Designing a minibinder against a Gemella DUF1507 protein

How do you grip a surface that is greasy in one place and charged right beside it? The target, a DUF1507 family protein from Gemella (possibly just one domain of it), presents helices on which leucines, valines and aromatic rings lie among lysines and acidic residues. A binder has to cover the former without stranding the latter away from water.

The target sequence: MQDNIFSIKVKNKIEKDIKKIEDLIEAQLSLRKYRECPLYQDVIDTHIYGISKELELAVEVGLLPKKYSNTVLEELENKLNNMYLNLEQKVSK

The starting binder, 63 residues with two helices at the interface: KRRRFRELLRDVREAREEAFEAFSSAVRRSGDPDSRARGVVAFLFVLDQFDDEFRKIIRSEER

Backbone model:
């Protein structure tokens, strides 16, 4: 699989979207009002779902291999779990 | 109130899904692979506008 200009642009878009999610979660972890706000969690969940749909489309049209998509989603899930696990340790008594 | 913002989020999410499905269908019916690739790249950045709307909604709730 070679990376052409369009595949690179798609990968950059996905990285940008992951950064958006990281920023949202970092803000959530920093501010009590966001941790307690279901609306804020809904926004985060919508962004996560959006990445999965973008990857699905890119795989469908042959810009990304399915294995790449599965790897990105797995790495995202692990990253998010680690971020939330750190929060639970900080707010636990 | 907060119910209104949740309804706005749902509406934006549904519009995004409808746009995604319509675009996917059009891509399958059209073009050579290079045209599809260019279209997908352009469409992915159009999706940023929906993401920006989500963030605007959460900022409005902060006031």
């Amino acid at each position: 699989m070679q990376d052409n200009i369009f595949s690179i642009k798609v990968k950059n878009k996905i990285e940008k979207d992951i950064k958006k999610i990281e920023d949202l979660i970092e803000a959530q972890l920093s501010l009590r009002k966001y941790r307690e706000c279901p609306l804020y969690q809904d926004v985060i969940d919508t962004h996560i779902y959006g990445i999965s749909k973008e990857l699905e489309l890119a795989v469908e049209v042959g810009l990304l291999p399915k294995k790449y998509s599965n790897t990105v989603l797995e790495e995202l899930e692990n990253k998010l779990n680690n971020m939330y696990l750190n929060l639970e340790q900080k707010v636990s008594k | 109130k907060r119910r209104r913002f949740r309804e706005l989020l749902r509406d934006v999410r549904e519009a995004r899904e409808e746009a995604f499905e319509a675009f996917s269908s059009a891509v399958r019916r059209s073009g050579d692979p290079d045209s599809r690739a260019r279209g997908v790249v352009a469409f992915l950045f159009v999706l940023d506008q929906f993401d920006d709307e989500f963030r605007k909604i959460i900022r409005s709730e902060e006031r």

Every structure and outcome here comes from a model's prediction, and none from an experiment. Each trial changes the baseline, the best binder so far.

Trial 1. Problem: Does changing alanine 37 to tyrosine and aspartate 51 to arginine affect binding? Solution: It seems to: predicted binding weakens. In the baseline, the binder's second helix sets Ala37 against target Phe6 and Leu63, while its Asp51 pairs with target Lys20. The variant cannot be placed reliably. Crowding or charge reversal could be responsible, so the baseline stays.

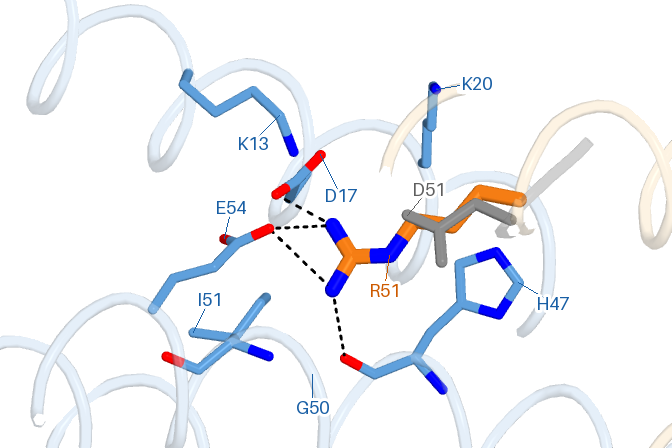
Aspartate 51 to arginine near target Asp17, Lys20, His47 and Glu54, with the old side chain gray, the new one orange and target residues blue. Dashes in these pictures mark polar contacts in a single prediction; some don't hold up in repeat predictions, and the text doesn't count them.

Trial 2. Problem: Do leucine 9 to proline and alanine 37 to leucine leave affinity intact? Solution: No, predicted affinity drops. Binder Leu9, in the first helix, normally rests on target Leu39 and Val43, but no dependable complex emerges here. Proline disrupts helices, and leucine may be too large at position 37; either could explain the loss.

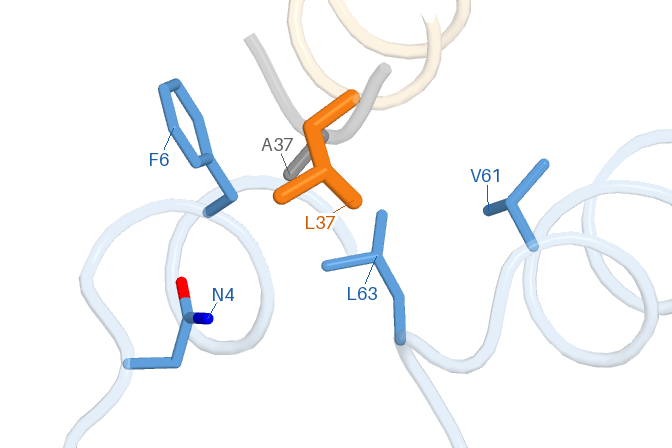
Alanine 37 to leucine beside target Phe6, Val61 and Leu63.

Trial 3. Problem: Should the phenylalanine 45 to tryptophan variant bind worse than the baseline? Solution: No, it should bind about the same. Neither ring holds a steady contact with the target from this spot on the second helix, so the extra bulk probably has little to work with. Phenylalanine stays.

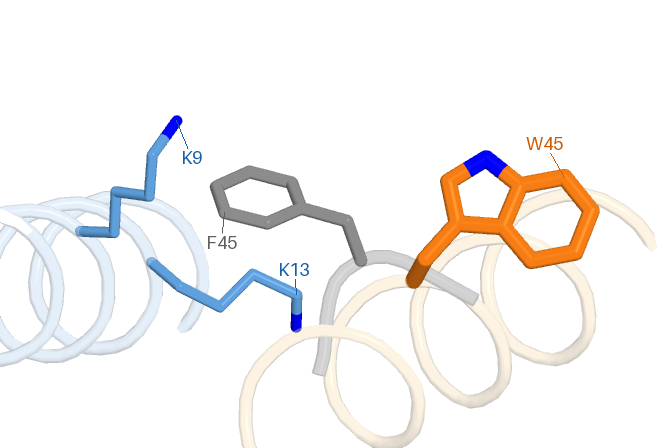
Phenylalanine 45 to tryptophan, with target Lys9 and Lys13.

Trial 4. Problem: Does arginine 13 to tyrosine strengthen or weaken the complex? Solution: It weakens the modelled complex. Binder Arg13 reaches from the first helix to lie against and hydrogen-bond with target Thr46. With tyrosine, the binder's placement becomes uncertain, perhaps because a stiff ring cannot mimic that flexible reach.

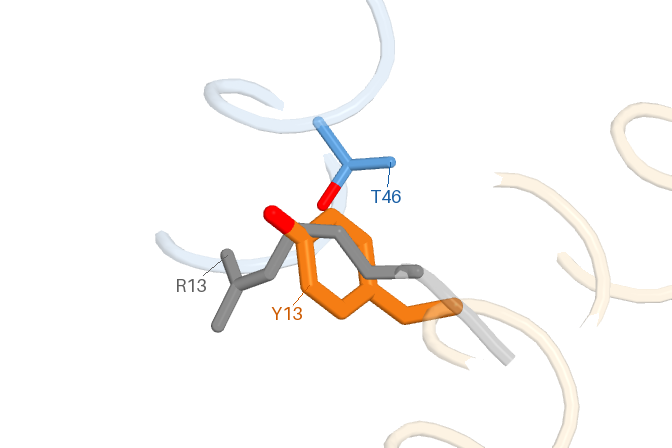
Arginine 13 to tyrosine next to target Thr46.

Trial 5. Problem: How do leucine 44 to glutamine and glutamate 62 to leucine affect recognition of the target? Solution: Predicted recognition improves greatly. Binder Gln44 keeps leucine's contacts with target Val10, Lys13 and Glu54, and adds hydrogen bonds, including to Glu54 and the Val10 backbone. At the end of the same helix, binder Leu62 gives up a hydrogen bond to target Tyr34 but nestles against both Tyr34 and Cys37. Each plausibly suits its surroundings better, though their shares cannot be separated. Both enter the baseline.

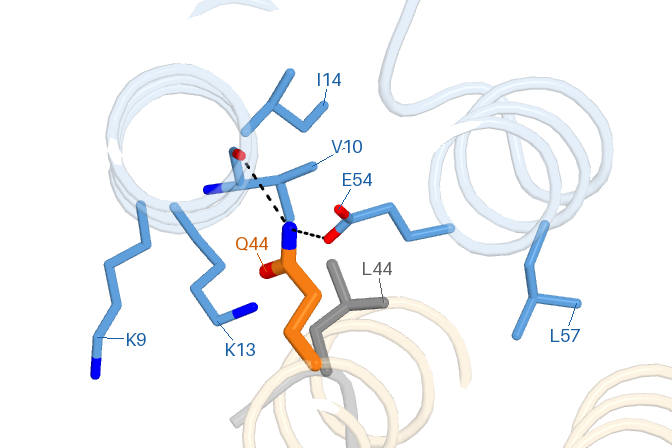
Leucine 44 to glutamine among target Val10, Lys13 and Glu54.

Trial 6. Problem: Does valine 40 to leucine make a difference to binding? Solution: It appears to: computed binding weakens. Binder Val40 sits in a nonpolar patch of target Leu57, Ala58, Val61 and Leu63. Leucine reaches target Val10 but loses Val61 and Leu63, and binder Gln44 loses a backbone hydrogen bond to target Lys13. The patch seems to fit the shorter side chain.

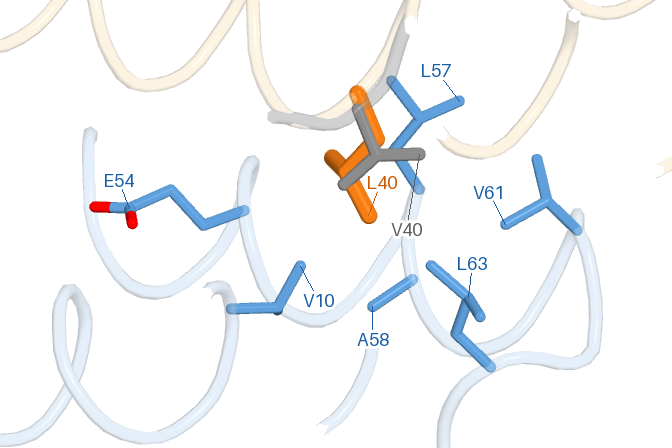
Valine 40 to leucine amid target Val10, Leu57, Ala58, Val61 and Leu63.

Trial 7. Problem: Does affinity survive leucine 9 to proline together with phenylalanine 20 to tyrosine? Solution: No, predicted affinity falls sharply. Binder Tyr20 lies on target Lys53 just as phenylalanine does, whereas binder Pro9 trades target Asp42 and Val43 for Leu39. A distorted first helix is a reasonable suspect, but proline is never tested alone.

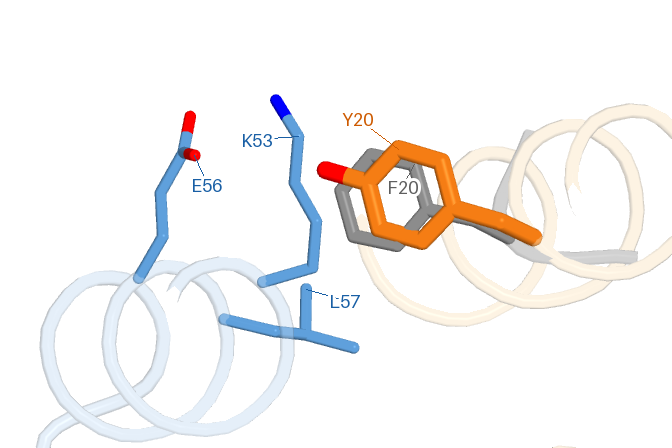
Phenylalanine 20 to tyrosine by target Lys53, Glu56 and Leu57.

Trial 8. Problem: Should we expect phenylalanine 5 to glutamine to bind worse than the baseline? Solution: No, it should bind better. Both side chains, early in the first helix, only graze target Leu39, so the local contacts don't explain the gain. Elsewhere, binder Arg16 gains a hydrogen bond to target Thr46. Gln5 is carried forward.

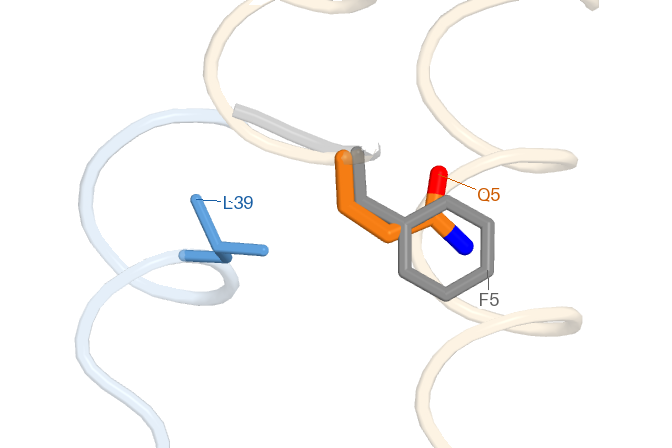
Phenylalanine 5 to glutamine near target Leu39.

Trial 9. Problem: Do glutamine 5 to leucine and arginine 36 to tryptophan strengthen or weaken the complex? Solution: They are predicted to weaken it severely. Binder Gln5 only brushes target Leu39, while binder Arg36, on the second helix, leans on target Val61. The variant has no trustworthy docking arrangement, leaving it unclear which of these more hydrophobic replacements is at fault.

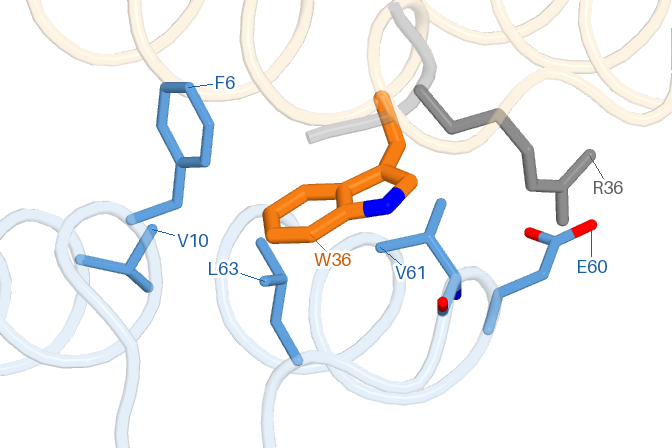
Arginine 36 to tryptophan, laid onto the earlier design's pose, with target Phe6, Glu60, Val61 and Leu63.

Trial 10. Problem: What does glutamine 44 to lysine do to recognition? Solution: Predicted recognition suffers badly. Glutamine's neutral amide can both donate and accept hydrogen bonds where it meets target Val10, Lys13 and Glu54. Lysine only donates, and would bring positive charge close to target Lys13. That may be why the model finds no convincing fit.

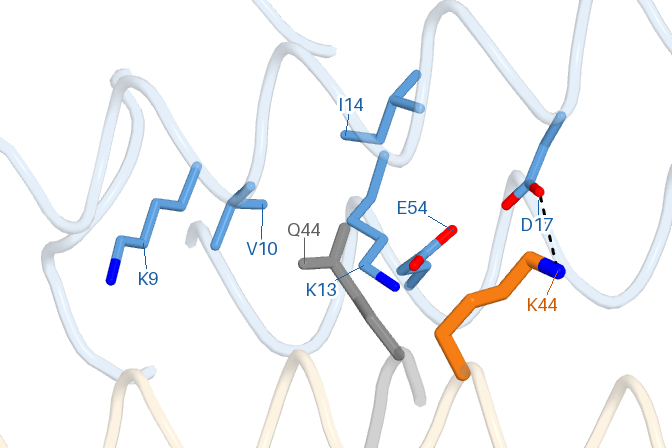
Glutamine 44 to lysine among target Val10, Lys13, Asp17 and Glu54.

Trial 11. Problem: Does aspartate 48 to leucine affect how the binder holds the target? Solution: It seems to: predicted binding weakens. Binder Asp48, one helical turn beyond Gln44, forms salt bridges with target Lys13 and Lys20, although it sits near target Asp17. Leucine merely rests on Lys13, and binder Asp51 also loses its bridge to Lys20. The lost attraction apparently outweighs any relief from repulsion.

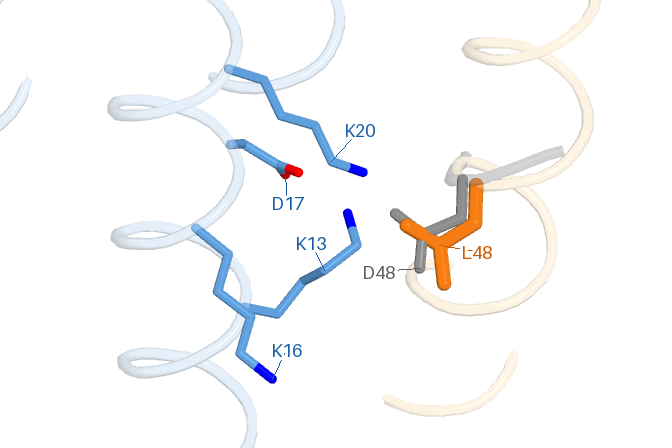
Aspartate 48 to leucine facing target Lys13, Lys16, Asp17 and Lys20.

Trial 12. Problem: Is affinity preserved with glutamate 17 to alanine and leucine 47 to tyrosine? Solution: No, computed affinity drops steeply. On the binder's first helix, alanine forfeits Glu17's hydrogen bond to target Tyr49. On the second, tyrosine extends Leu47's contact with target Glu54 to include Gly50 and Lys53. The missing bond or an awkwardly large ring could be the cause; touching more residues is no guarantee.

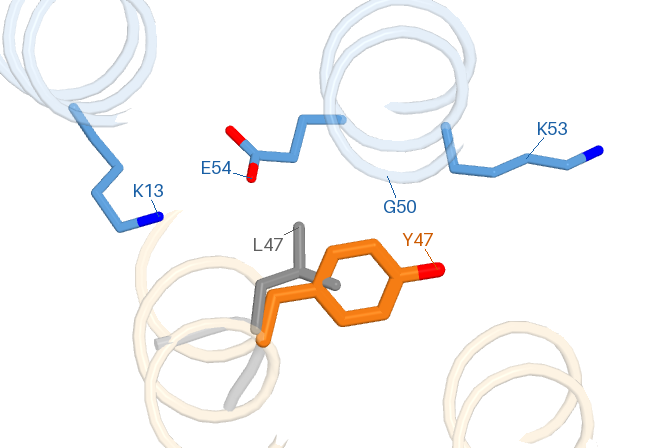
Leucine 47 to tyrosine against target Gly50, Lys53 and Glu54.

Trial 13. Problem: Should isoleucine 58 to leucine bind worse than the baseline? Solution: No, it is expected to bind better. Late in the second helix, binder Leu58 keeps target Tyr40 and Val43 but releases Leu39, and binder Leu62 now reaches Tyr40 too. The contacts give no clear reason, though leucine's branching may suit this nonpolar corner. Leu58 joins the baseline.

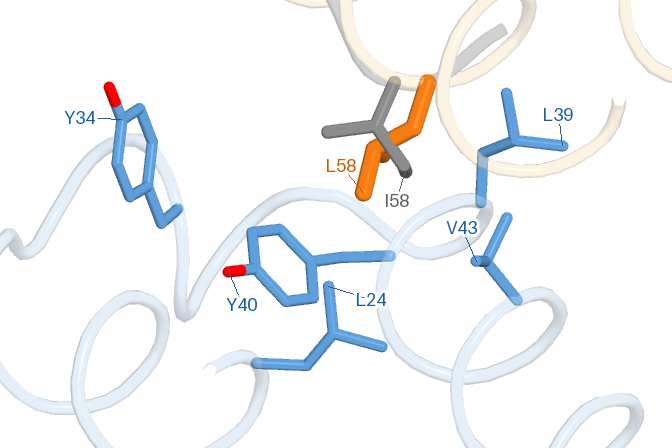
Isoleucine 58 to leucine beside target Leu39, Tyr40 and Val43.

Trial 14. Problem: Do serine 24 to leucine and leucine 47 to asparagine tighten or loosen the complex? Solution: They tighten the modelled complex. Binder Ser24, on the first helix, hardly reaches target Leu57 and Glu60, while leucine settles against both. Binder Asn47 replaces a greasy contact with target Glu54 with a hydrogen bond. The pair gains despite lost salt bridges to target Lys13 and Lys20, and both changes are kept, with neither credited alone.

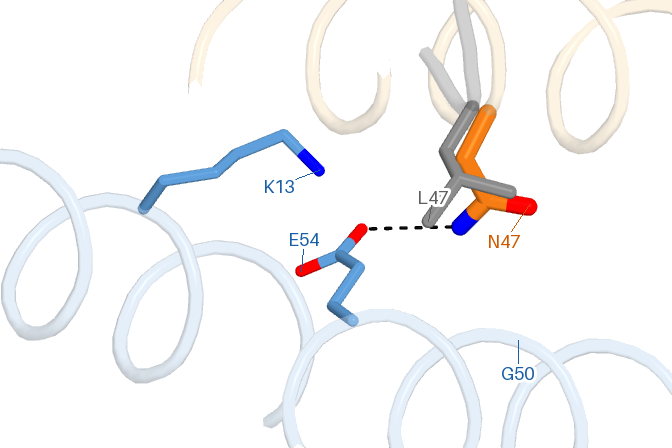
Leucine 47 to asparagine with target Lys13, Gly50 and Glu54.

Trial 15. Problem: What effect does glutamine 44 to tryptophan have on recognition? Solution: Recognition is predicted to suffer. Tryptophan covers target Val10, Lys13 and Glu54 and adds Lys9, but makes none of glutamine's hydrogen bonds. Nearby, binder Ala37 loses target Leu63, and binder Arg38 loses target Phe6. Bulk seems a poor substitute for a well-placed amide.

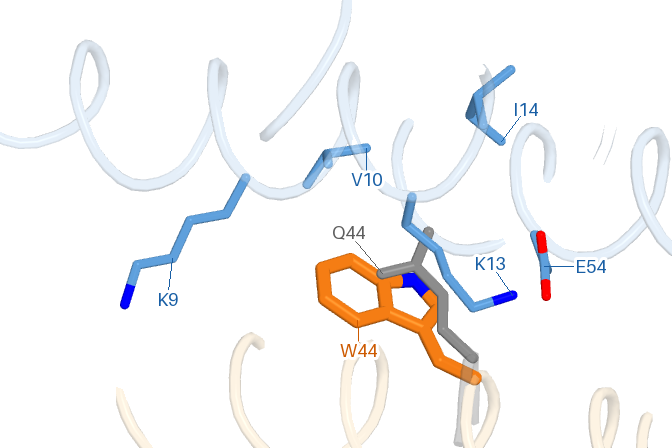
Glutamine 44 to tryptophan among target Lys9, Val10, Lys13 and Glu54.

Trial 16. Problem: Does leucine 62 to arginine alter binding? Solution: It appears to: predicted binding weakens. Binder Leu62 tucks against target Tyr34, Cys37 and Tyr40, with a backbone hydrogen bond to target Lys33. Arginine only skims Tyr34, suggesting that this corner prefers an uncharged, hydrophobic partner.

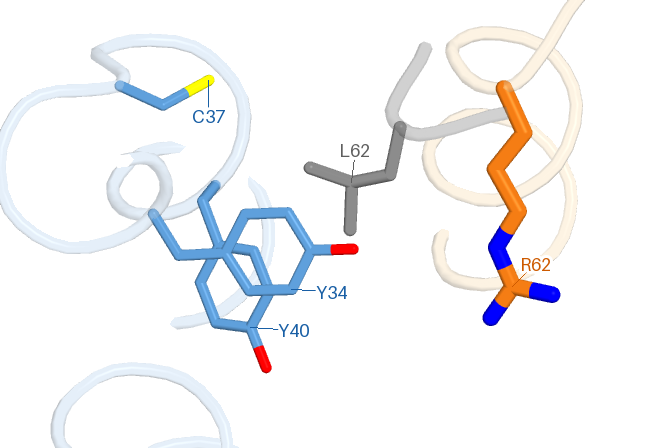
Leucine 62 to arginine near target Tyr34, Cys37 and Tyr40.

The best design is the baseline from trial 14, carrying Gln5, Leu24, Gln44, Asn47, Leu58 and Leu62. It is predicted to bind far better than the starting binder, with a confidently modelled interface.

Its sequence: KRRRQRELLRDVREAREEAFEAFLSAVRRSGDPDSRARGVVAFQFVNDQFDDEFRKILRSELR

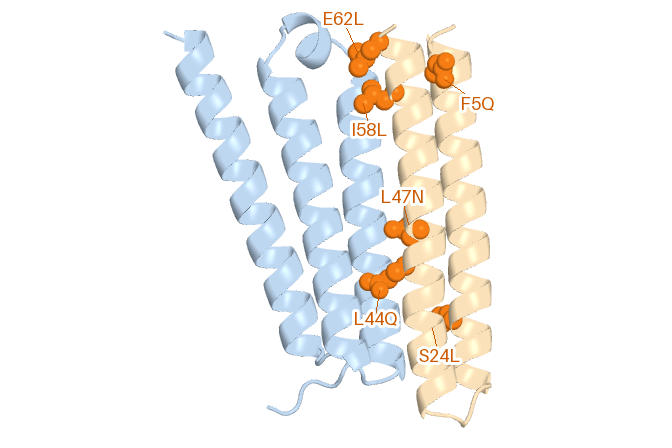
The whole final complex, with the target pale blue, the binder pale orange and side chains that differ from the start as orange spheres.

So what does this target want? The predictions favor polar side chains along its charged stretch. Binder Gln44 hydrogen-bonds between target Val10, Lys13 and Glu54, binder Asn47 also bonds to Glu54, and binder Asp48 pairs with target Lys20. On the first helix, binder Arg13 and Arg16 meet target Thr46, and binder Glu17 bonds to target Tyr49.

On either side, they favor hydrophobic residues of the right size. Binder Phe20, Leu24, Ala37 and Val40 cover the patch around target Leu57, Val61 and Leu63, while binder Leu58 and Leu62 cover the corner at target Tyr34, Tyr40 and Val43. At the fringe, binder position 5 does better as glutamine than as phenylalanine.

The predictions argue against tyrosine at binder position 13, leucine at 40 or 48, lysine or tryptophan at 44, and arginine at 62. Proline at 9 and larger residues at 36 or 37 also deserve caution, although they are tested only alongside other changes.